Biochemist: This site on a lysozyme from Alphaproteobacteria mixes greasy side chains with charges and exposed backbone. How does a minibinder cover the greasy parts without leaving polar groups stranded?

The target sequence: MKMSTEGLIALIGHEAIVLSRYRDTRGVWTIGVGHTKEAGGLDPESFADRLSLPEAVELLRTDIARYESEVRDAVSVPLQQHEFDALVSFHYNTGAIARATLTETLNAGNRVLAGEQFLNWLKPPAIRRRREAEHALFLTGAYPAPLATLYPADGEGRVLWAEGIQVDTRAILSMAANGGAAA

The starting binder: RFLEILEILYEEFKGSPEGREAFQEVITRSVLKYRAKEDDEASRERLRMIREFARRKGLDESPFDR

Modelled complex:
């Protein structure tokens, strides 16, 4: 099972897009759509250049494959697509699919309680909107609006959060696919 | 700095009709964002900067008019 296009749109909207390297709230070097060294491949700490938007999307597609596999391994009950998408989005942020109480509850067959238990994962406070959206997606299949935000970084690894610019995520994916389709 | 992302998006999207239309939507969204805060001097300055950017690129300036 793989994340749907609508799930990918939601994930991109949650992660923000930063095309230059920066340090996240925990001091971890990050670039693109939440990419870190732990995902493998590009090491953001040593990457002084700027990604293009197609490069950021391709890096994300590569990175999510492991998270999809880990969700499949951790969940022993059948999933609807929107439930899988929500779990991959949750796991991409937290890394916690194997140890989270919601996963145990889900495997025990209580989907409603598992969905509510997304709301046990509200730290830091800035994550609350994302977790609520993942909770709603899991329980109801409601995907968020297809908007992504790009932010500049200041060259010293700090994101200028007041300077975000919103773009339709479908336009980003369409542009990235056209670059690949030209061959 | 403030216009940096607009420059990047313009360069990424300008190569196709669909891309240019999507970038015009970016301009429209940015105008609506700062117009909602027009009592703030920094927001008024950003509106002026975005309008000059749009003018330099030959983009539709109708979002800046009421």
């Amino acid at each position: 099972m793989k994340m749907s296009t609508e799930g990918l749109i939601a994930l991109i909207g949650h992660e923000a897009i930063v095309l230059s390297r920066y340090r996240d709230t925990r001091g971890v070097w990050t670039i693109g759509v939440g990419h870190t060294k732990e995902a493998g491949g590009l090491d953001p700490e040593s990457f002084a250049d700027r990604l293009s938007l197609p490069e950021a999307v391709e890096l994300l597609r590569t990175d999510i494959a492991r998270y999809e596999s880990e969700v499949r391994d951790a969940v022993s009950v059948p999933l609807q697509q929107h439930e899988f998408d929500a779990l991959v989005s949750f796991h991409y942020n937290t890394g916690a699919i194997a140890r989270a109480t919601l996963t145990e509850t889900l495997n025990a067959g209580n989907r409603v309680l598992a969905g509510e238990q997304f709301l046990n994962w509200l730290k830091p406070p800035a994550i609350r909107r994302r977790r609520e959206a993942e909770h709603a997606l899991f329980l109801t299949g409601a995907y968020p609006a297809p908007l992504a935000t790009l932010y500049p970084a200041d060259g010293e690894g700090r994101v200028l959060w007041a300077e975000g610019i919103q773009v339709d995520t479908r336009a980003i994916l369409s542009m990235a696919a056209n670059g690949g389709a030209a061959a | 700095r403030f216009l940096e992302i607009l420059e990047i998006l313009y360069e990424e999207f300008k190569g196709s009709p669909e891309g240019r239309e999507a970038f015009q939507e970016v301009i429209t969204r940015s105008v609506l964002k700062y117009r909602a805060k027009e009592d703030d001097e920094a927001s008024r300055e950003r509106l002026r900067m975005i309008r000059e950017f749009a003018r330099r690129k030959g983009l539709d300036e109708s979002p800046f008019d009421r």

Structural biologist: It starts with helix 1 lying across the target's strands and helices, supported by helices 2 and 3. All structures and outcomes here are computed predictions, unconfirmed by experiment.

Biochemist: The first trial mutates the binder with L9Y+K33R. What happens?

Structural biologist: L9, in helix 1, rests against target L150, I165 and V167, while K33, in helix 2, hydrogen-bonds to the backbone of target G164. The pair comes out far behind in the prediction. The binder has no reliable placement, and this trial cannot separate the mutations.

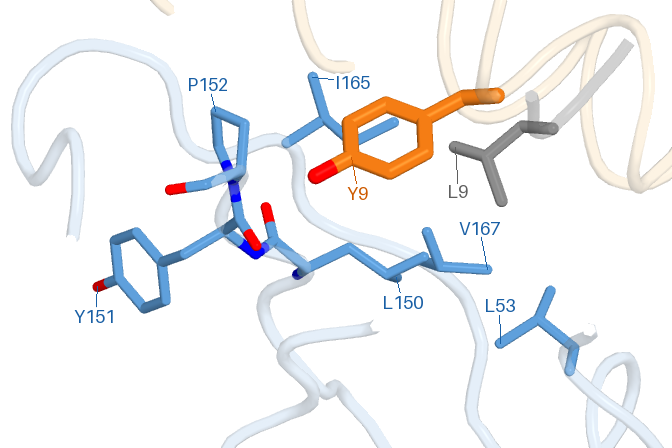
L9Y near target L150, I165 and V167, with the old side chain gray, the new one orange and target residues blue. In every panel, a dashed line is a polar contact in that particular model; the discussion ignores those that don't recur across predictions.

Biochemist: And L9Y alone?

Structural biologist: Replacing just that leucine makes predicted binding far weaker, again without a dependable pose. Tyrosine is probably too bulky or polar for that hydrophobic patch.

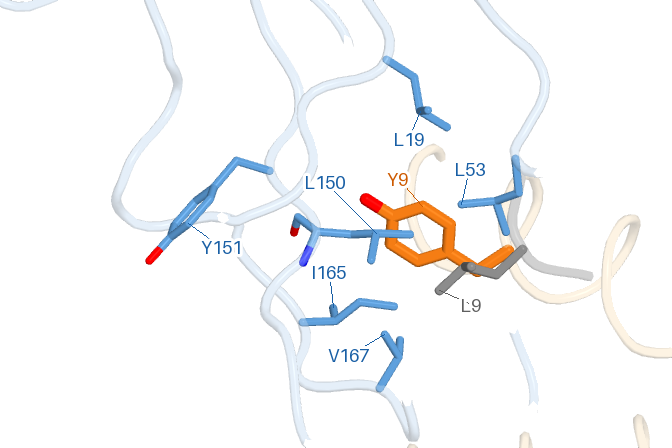
L9Y among target L53, L150, I165 and V167.

Biochemist: What about A22M, in helix 2?

Structural biologist: A22 only grazes target A171. The mutant is less likely to bind, by the model. Methionine settles against A171 and binder E4 gains a salt bridge to target R50, but binder L9 loses target V167. The extra bulk may shift the binder.

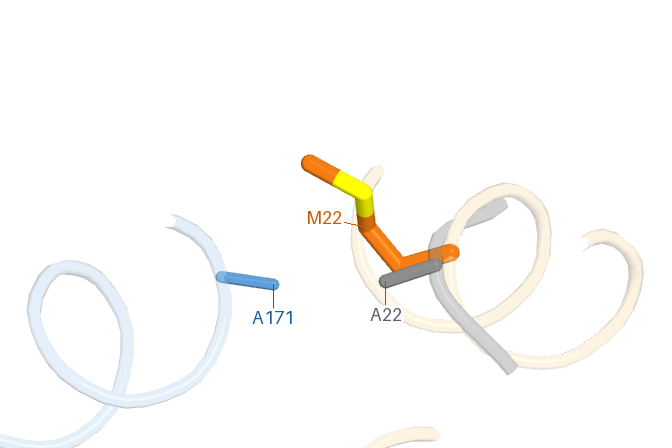
A22M beside target A171.

Biochemist: What does E12S do in helix 1?

Structural biologist: E12 lies against target S52 and L53, hydrogen-bonding to the L53 backbone. Serine comes out ahead in the prediction, giving a new parent sequence. It touches target M175, while binder R1 gains target P152 and binder I8 gains target L19. Removing a charge from largely nonpolar surroundings plausibly helps.

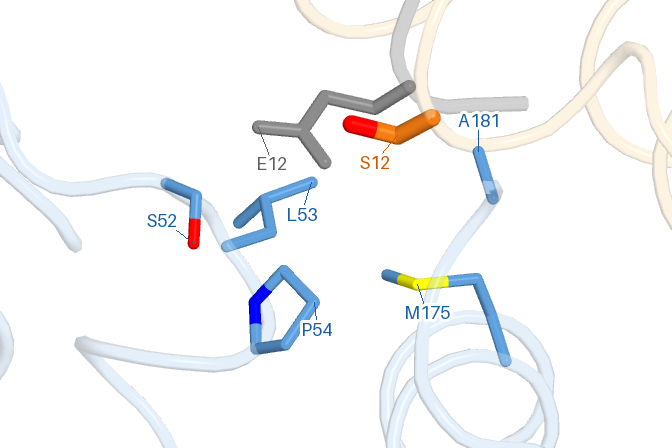
E12S near target S52, L53 and M175.

Biochemist: How does L9Y fare on this parent sequence?

Structural biologist: L9 still meets target L150, I165 and V167, and the mutation is predicted to destabilize the complex greatly. No clear pose emerges, so serine at 12 apparently makes tyrosine no easier to accommodate.

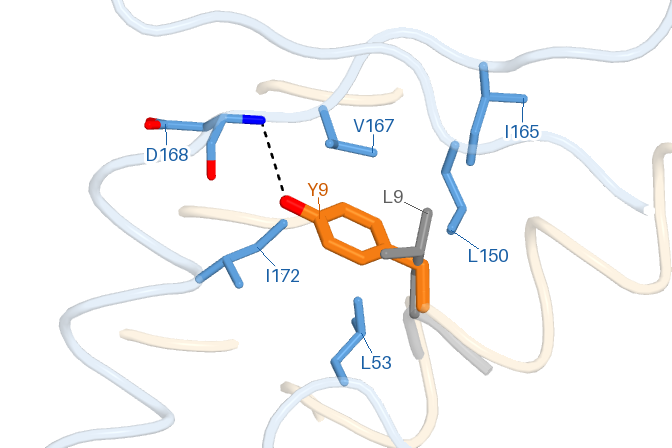
L9Y near target L150, I165, V167 and I172.

Biochemist: And L9R?

Structural biologist: With the same leucine contacts at stake, predicted binding is far weaker, and the placement is uncertain. Arginine, like tyrosine, is larger and more polar than leucine, suggesting that this spot needs a compact hydrocarbon.

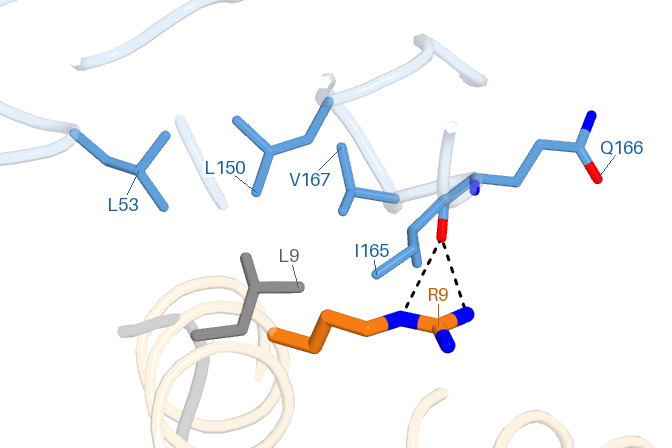
L9R among target L150, I165 and V167.

Biochemist: What about A22Y?

Structural biologist: The alanine hardly reaches target A171. With tyrosine, the design is predicted to bind more weakly. The new side chain contacts target D168 and A171 and hydrogen-bonds to the D168 backbone, and binder I8 gains target L53. However, binder L9 loses target I165, and binder F13 and V26 lose target V167. As with methionine, local gains seem to cost central packing.

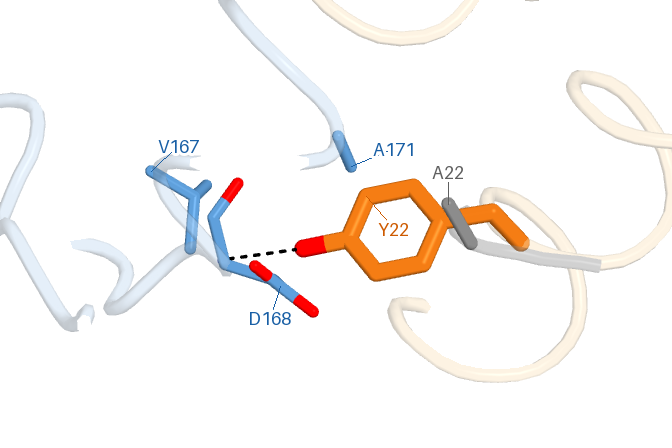
A22Y beside target V167, D168 and A171.

Biochemist: What does I5V change in helix 1?

Structural biologist: I5 sits against target L150, Y151, P152 and I165. Predicted binding is about the same, so the parent sequence stays. Valine gives up only Y151, apparently a dispensable contact.

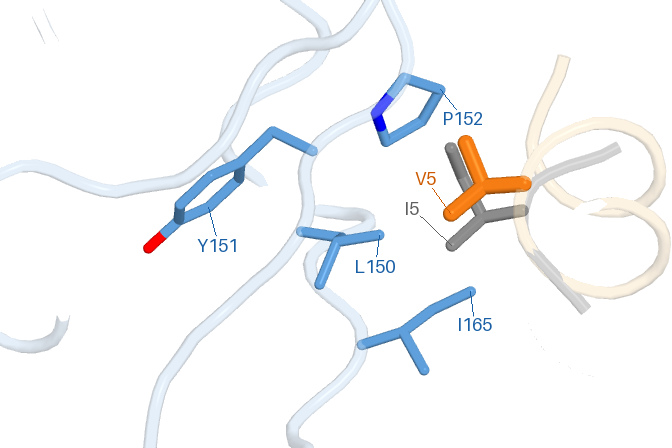
I5V near target L150, Y151, P152 and I165.

Biochemist: And L6F, next door?

Structural biologist: L6 leans on target I165. Phenylalanine comes out level in the prediction and is not kept. It retains I165 and binder K33 gains a hydrogen bond to the target A162 backbone, but binder R1 loses target P152 and L160, and binder F2 loses its backbone bond to target E163. These changes may cancel.

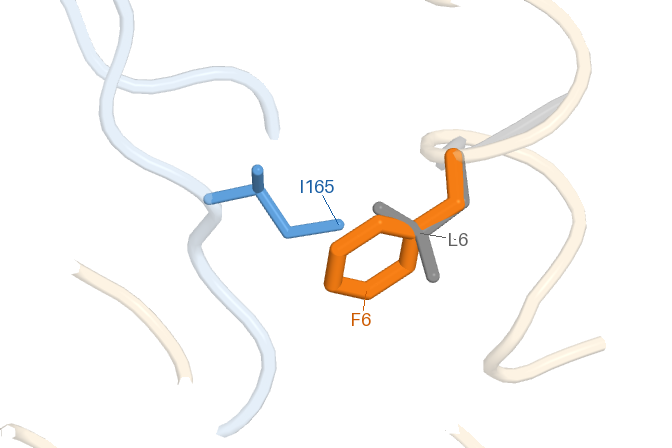
L6F beside target I165.

Biochemist: What happens with R1S+R46K?

Structural biologist: R1, at the binder's tip, touches target P152, D154 and L160, and R46, in helix 3, forms a salt bridge with target E163. The pair is predicted to stabilize the complex and joins the parent sequence. K46 keeps the bridge, S1 merely brushes P152, binder F2 loses its bond to E163, and binder I5 loses target Y151. The contacts don't explain the gain, and neither mutation can be credited alone.

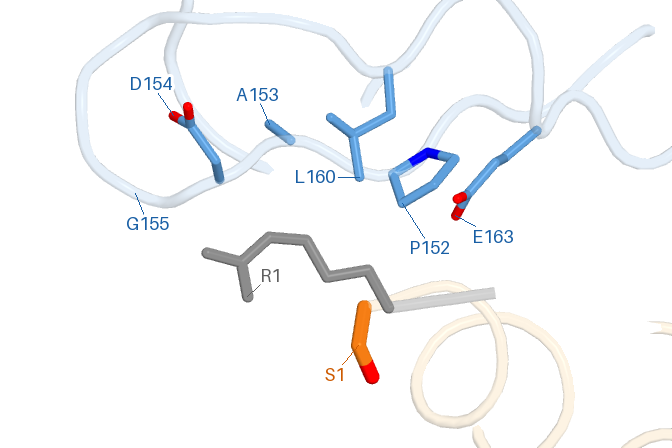
R1S near target P152, D154 and L160.

Biochemist: And S1R+S12E, restoring those starting residues?

Structural biologist: S1 skims target P152, and S12 touches target M175. This version comes out behind in the prediction. R1 recovers target P152, D154 and L160, while E12 contacts M175. That fits the earlier preference for serine over glutamate, though R1 may contribute.

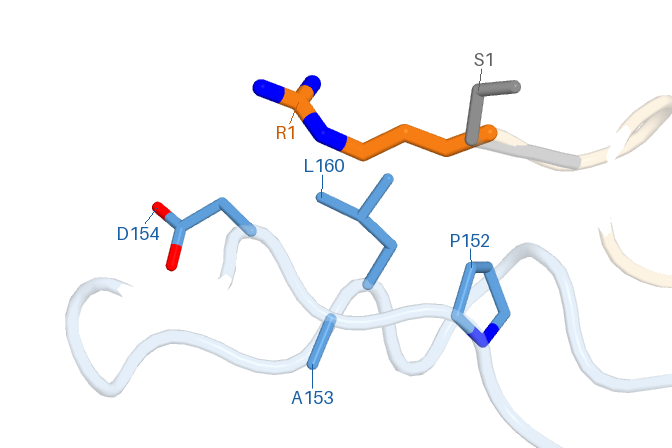
S1R near target P152, D154 and L160.

Biochemist: What about K14W, in helix 1?

Structural biologist: K14 has no lasting contact with the target. Predicted binding is essentially unchanged, and lysine stays. Tryptophan finds no partner either, which probably explains the tie, although binder R29 moves from target L147 to Q166.

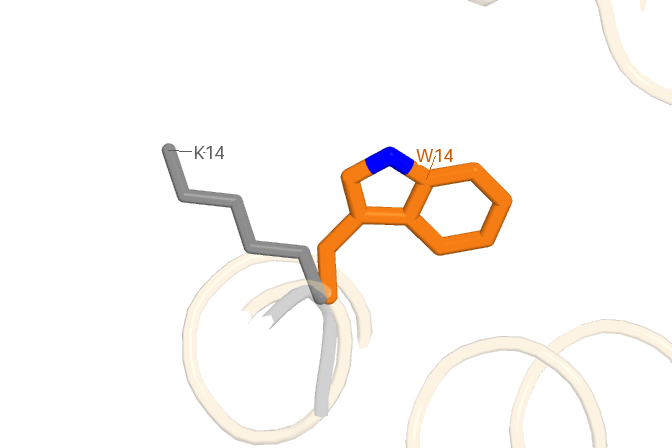
K14W, with no target residue close enough to draw.

Biochemist: How does S12Y fare?

Structural biologist: Serine touches just target M175. With tyrosine, the design is predicted to bind more tightly and becomes the parent sequence. Y12 nestles against target L53, P54, I172 and M175 and hydrogen-bonds to the backbone of I172 and A176. Its ring probably covers nonpolar surface while its hydroxyl satisfies backbone groups. Elsewhere, binder F2 and I5 regain their lost contacts and binder R29 adds target Q166, while binder L9 loses target V167 and binder K33 its bond to target G164.

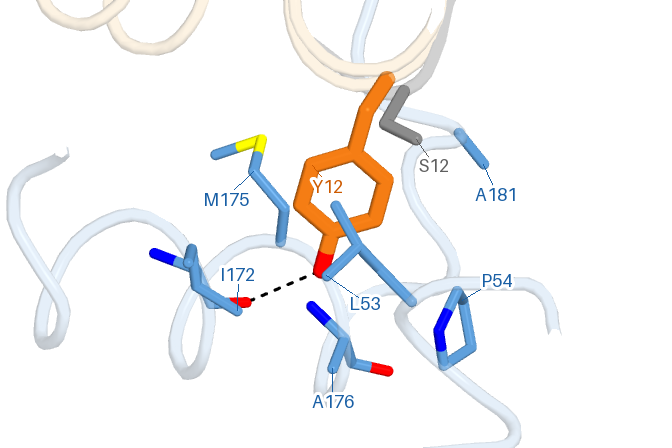
S12Y among target L53, P54, I172, M175 and A176.

Biochemist: And K57H, in helix 3?

Structural biologist: K57 makes no consistent target contact. The mutant is about as likely to bind, by the model, and is not carried forward. Histidine also stays clear, presumably leaving the interface undisturbed.

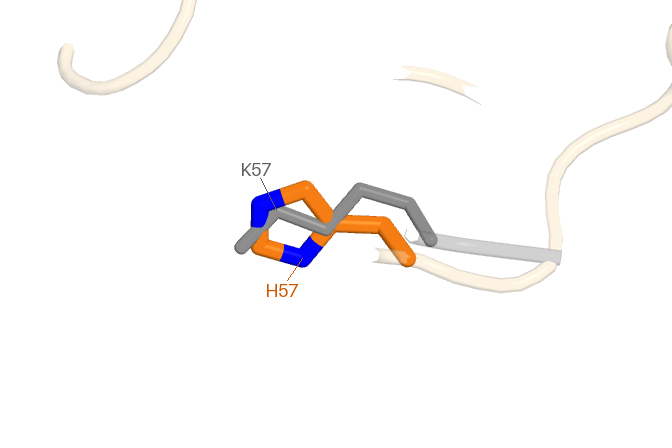
K57H, with no target residue near enough to show.

Biochemist: What does I5V+Y12I do?

Structural biologist: I5 contacts target L150, Y151, P152 and I165, while Y12 spans the target helices bearing L53 and I172. Predicted binding is far weaker. V5 loses Y151, I12 keeps only L53 and M175 with no hydrogen bonds, and binder I8 loses target L19. Since I5V was neutral in an earlier parent sequence, losing tyrosine is the likelier cause, though it isn't isolated.

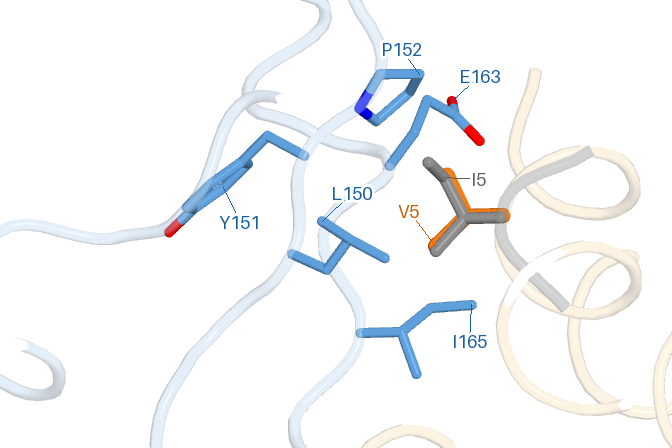
I5V beside target L150, Y151, P152 and I165.

Biochemist: What about F13W, in helix 1?

Structural biologist: F13 fits against target V167, A171, I172 and M175. Tryptophan comes out far behind in the prediction. Yet it keeps those partners and hydrogen-bonds to the A171 backbone, while binder K33 regains target G164 and binder L9 trades target I165 for V167. The larger ring may strain the fit, but the contacts alone don't explain so large a drop.

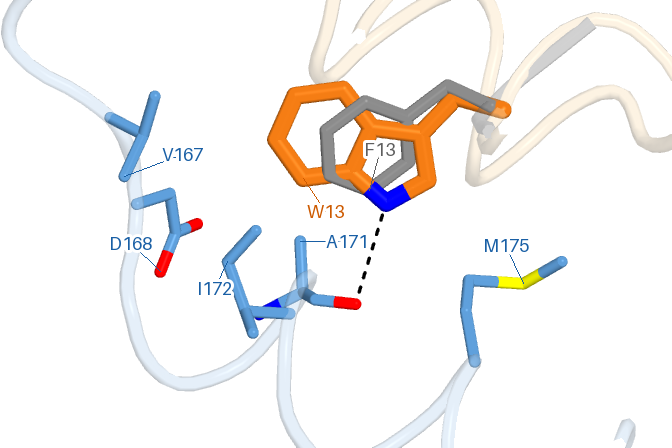
F13W among target V167, A171, I172 and M175.

Biochemist: And Y34H, in helix 2?

Structural biologist: Y34 lightly brushes target A162 and G164. The prediction is about even, so tyrosine stays. Histidine has no regular contact, suggesting that this edge contributes little.

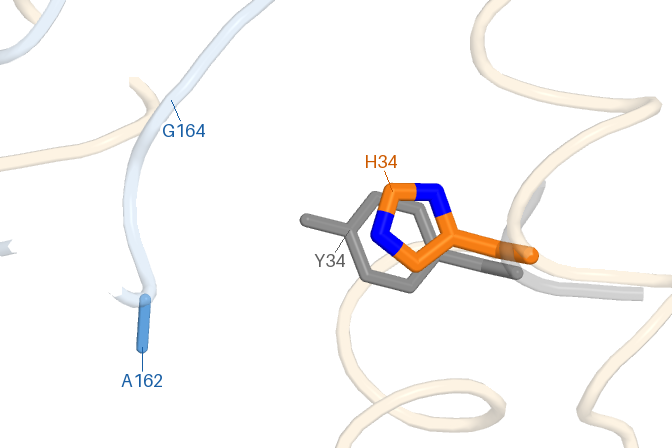
Y34H near target A162 and G164.

Biochemist: Which design is best overall?

Structural biologist: The one carrying R1S+E12Y+R46K, whose predicted binding is far stronger than the starting binder's, with a confidently modelled interface.

Its sequence: SFLEILEILYEYFKGSPEGREAFQEVITRSVLKYRAKEDDEASREKLRMIREFARRKGLDESPFDR

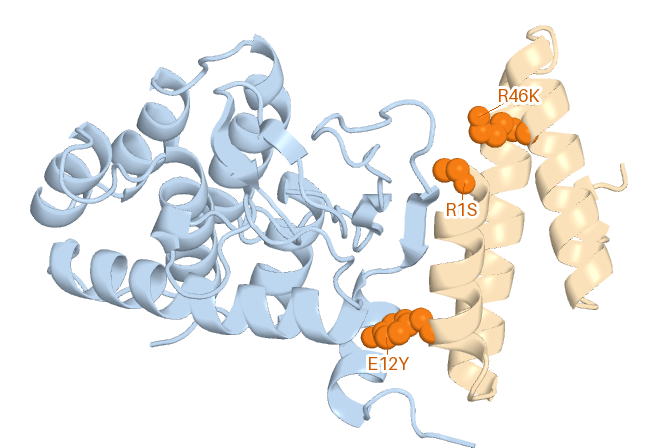
The final complex, with the target pale blue, the binder pale orange and side chains that differ from the start as orange spheres.

Biochemist: So what does this target want from a binder?

Structural biologist: The predictions favor a hydrophobic face on helix 1. Binder F2, I5, L6 and L9 cover the target strands around L150 and I165, and binder I8 meets target L19 and R50. Among the residues tried, they favor leucine at 9, phenylalanine at 13, and at 12 a tyrosine that combines packing with hydrogen bonds to the target backbone. In support, binder V26 contacts target V167, binder R29 lies on target L147 and Q166, and a positive charge at binder 46 pairs with target E163. Serine at 1 and lysine at 46 are supported only as a pair.

The predictions tolerate the mutations tried singly at binder 5, 6, 14, 34 and 57. They argue against large polar residues at 9, tryptophan at 13, probably glutamate or isoleucine at 12, and bulk at 22, where new contacts appear to come at the expense of the hydrophobic center.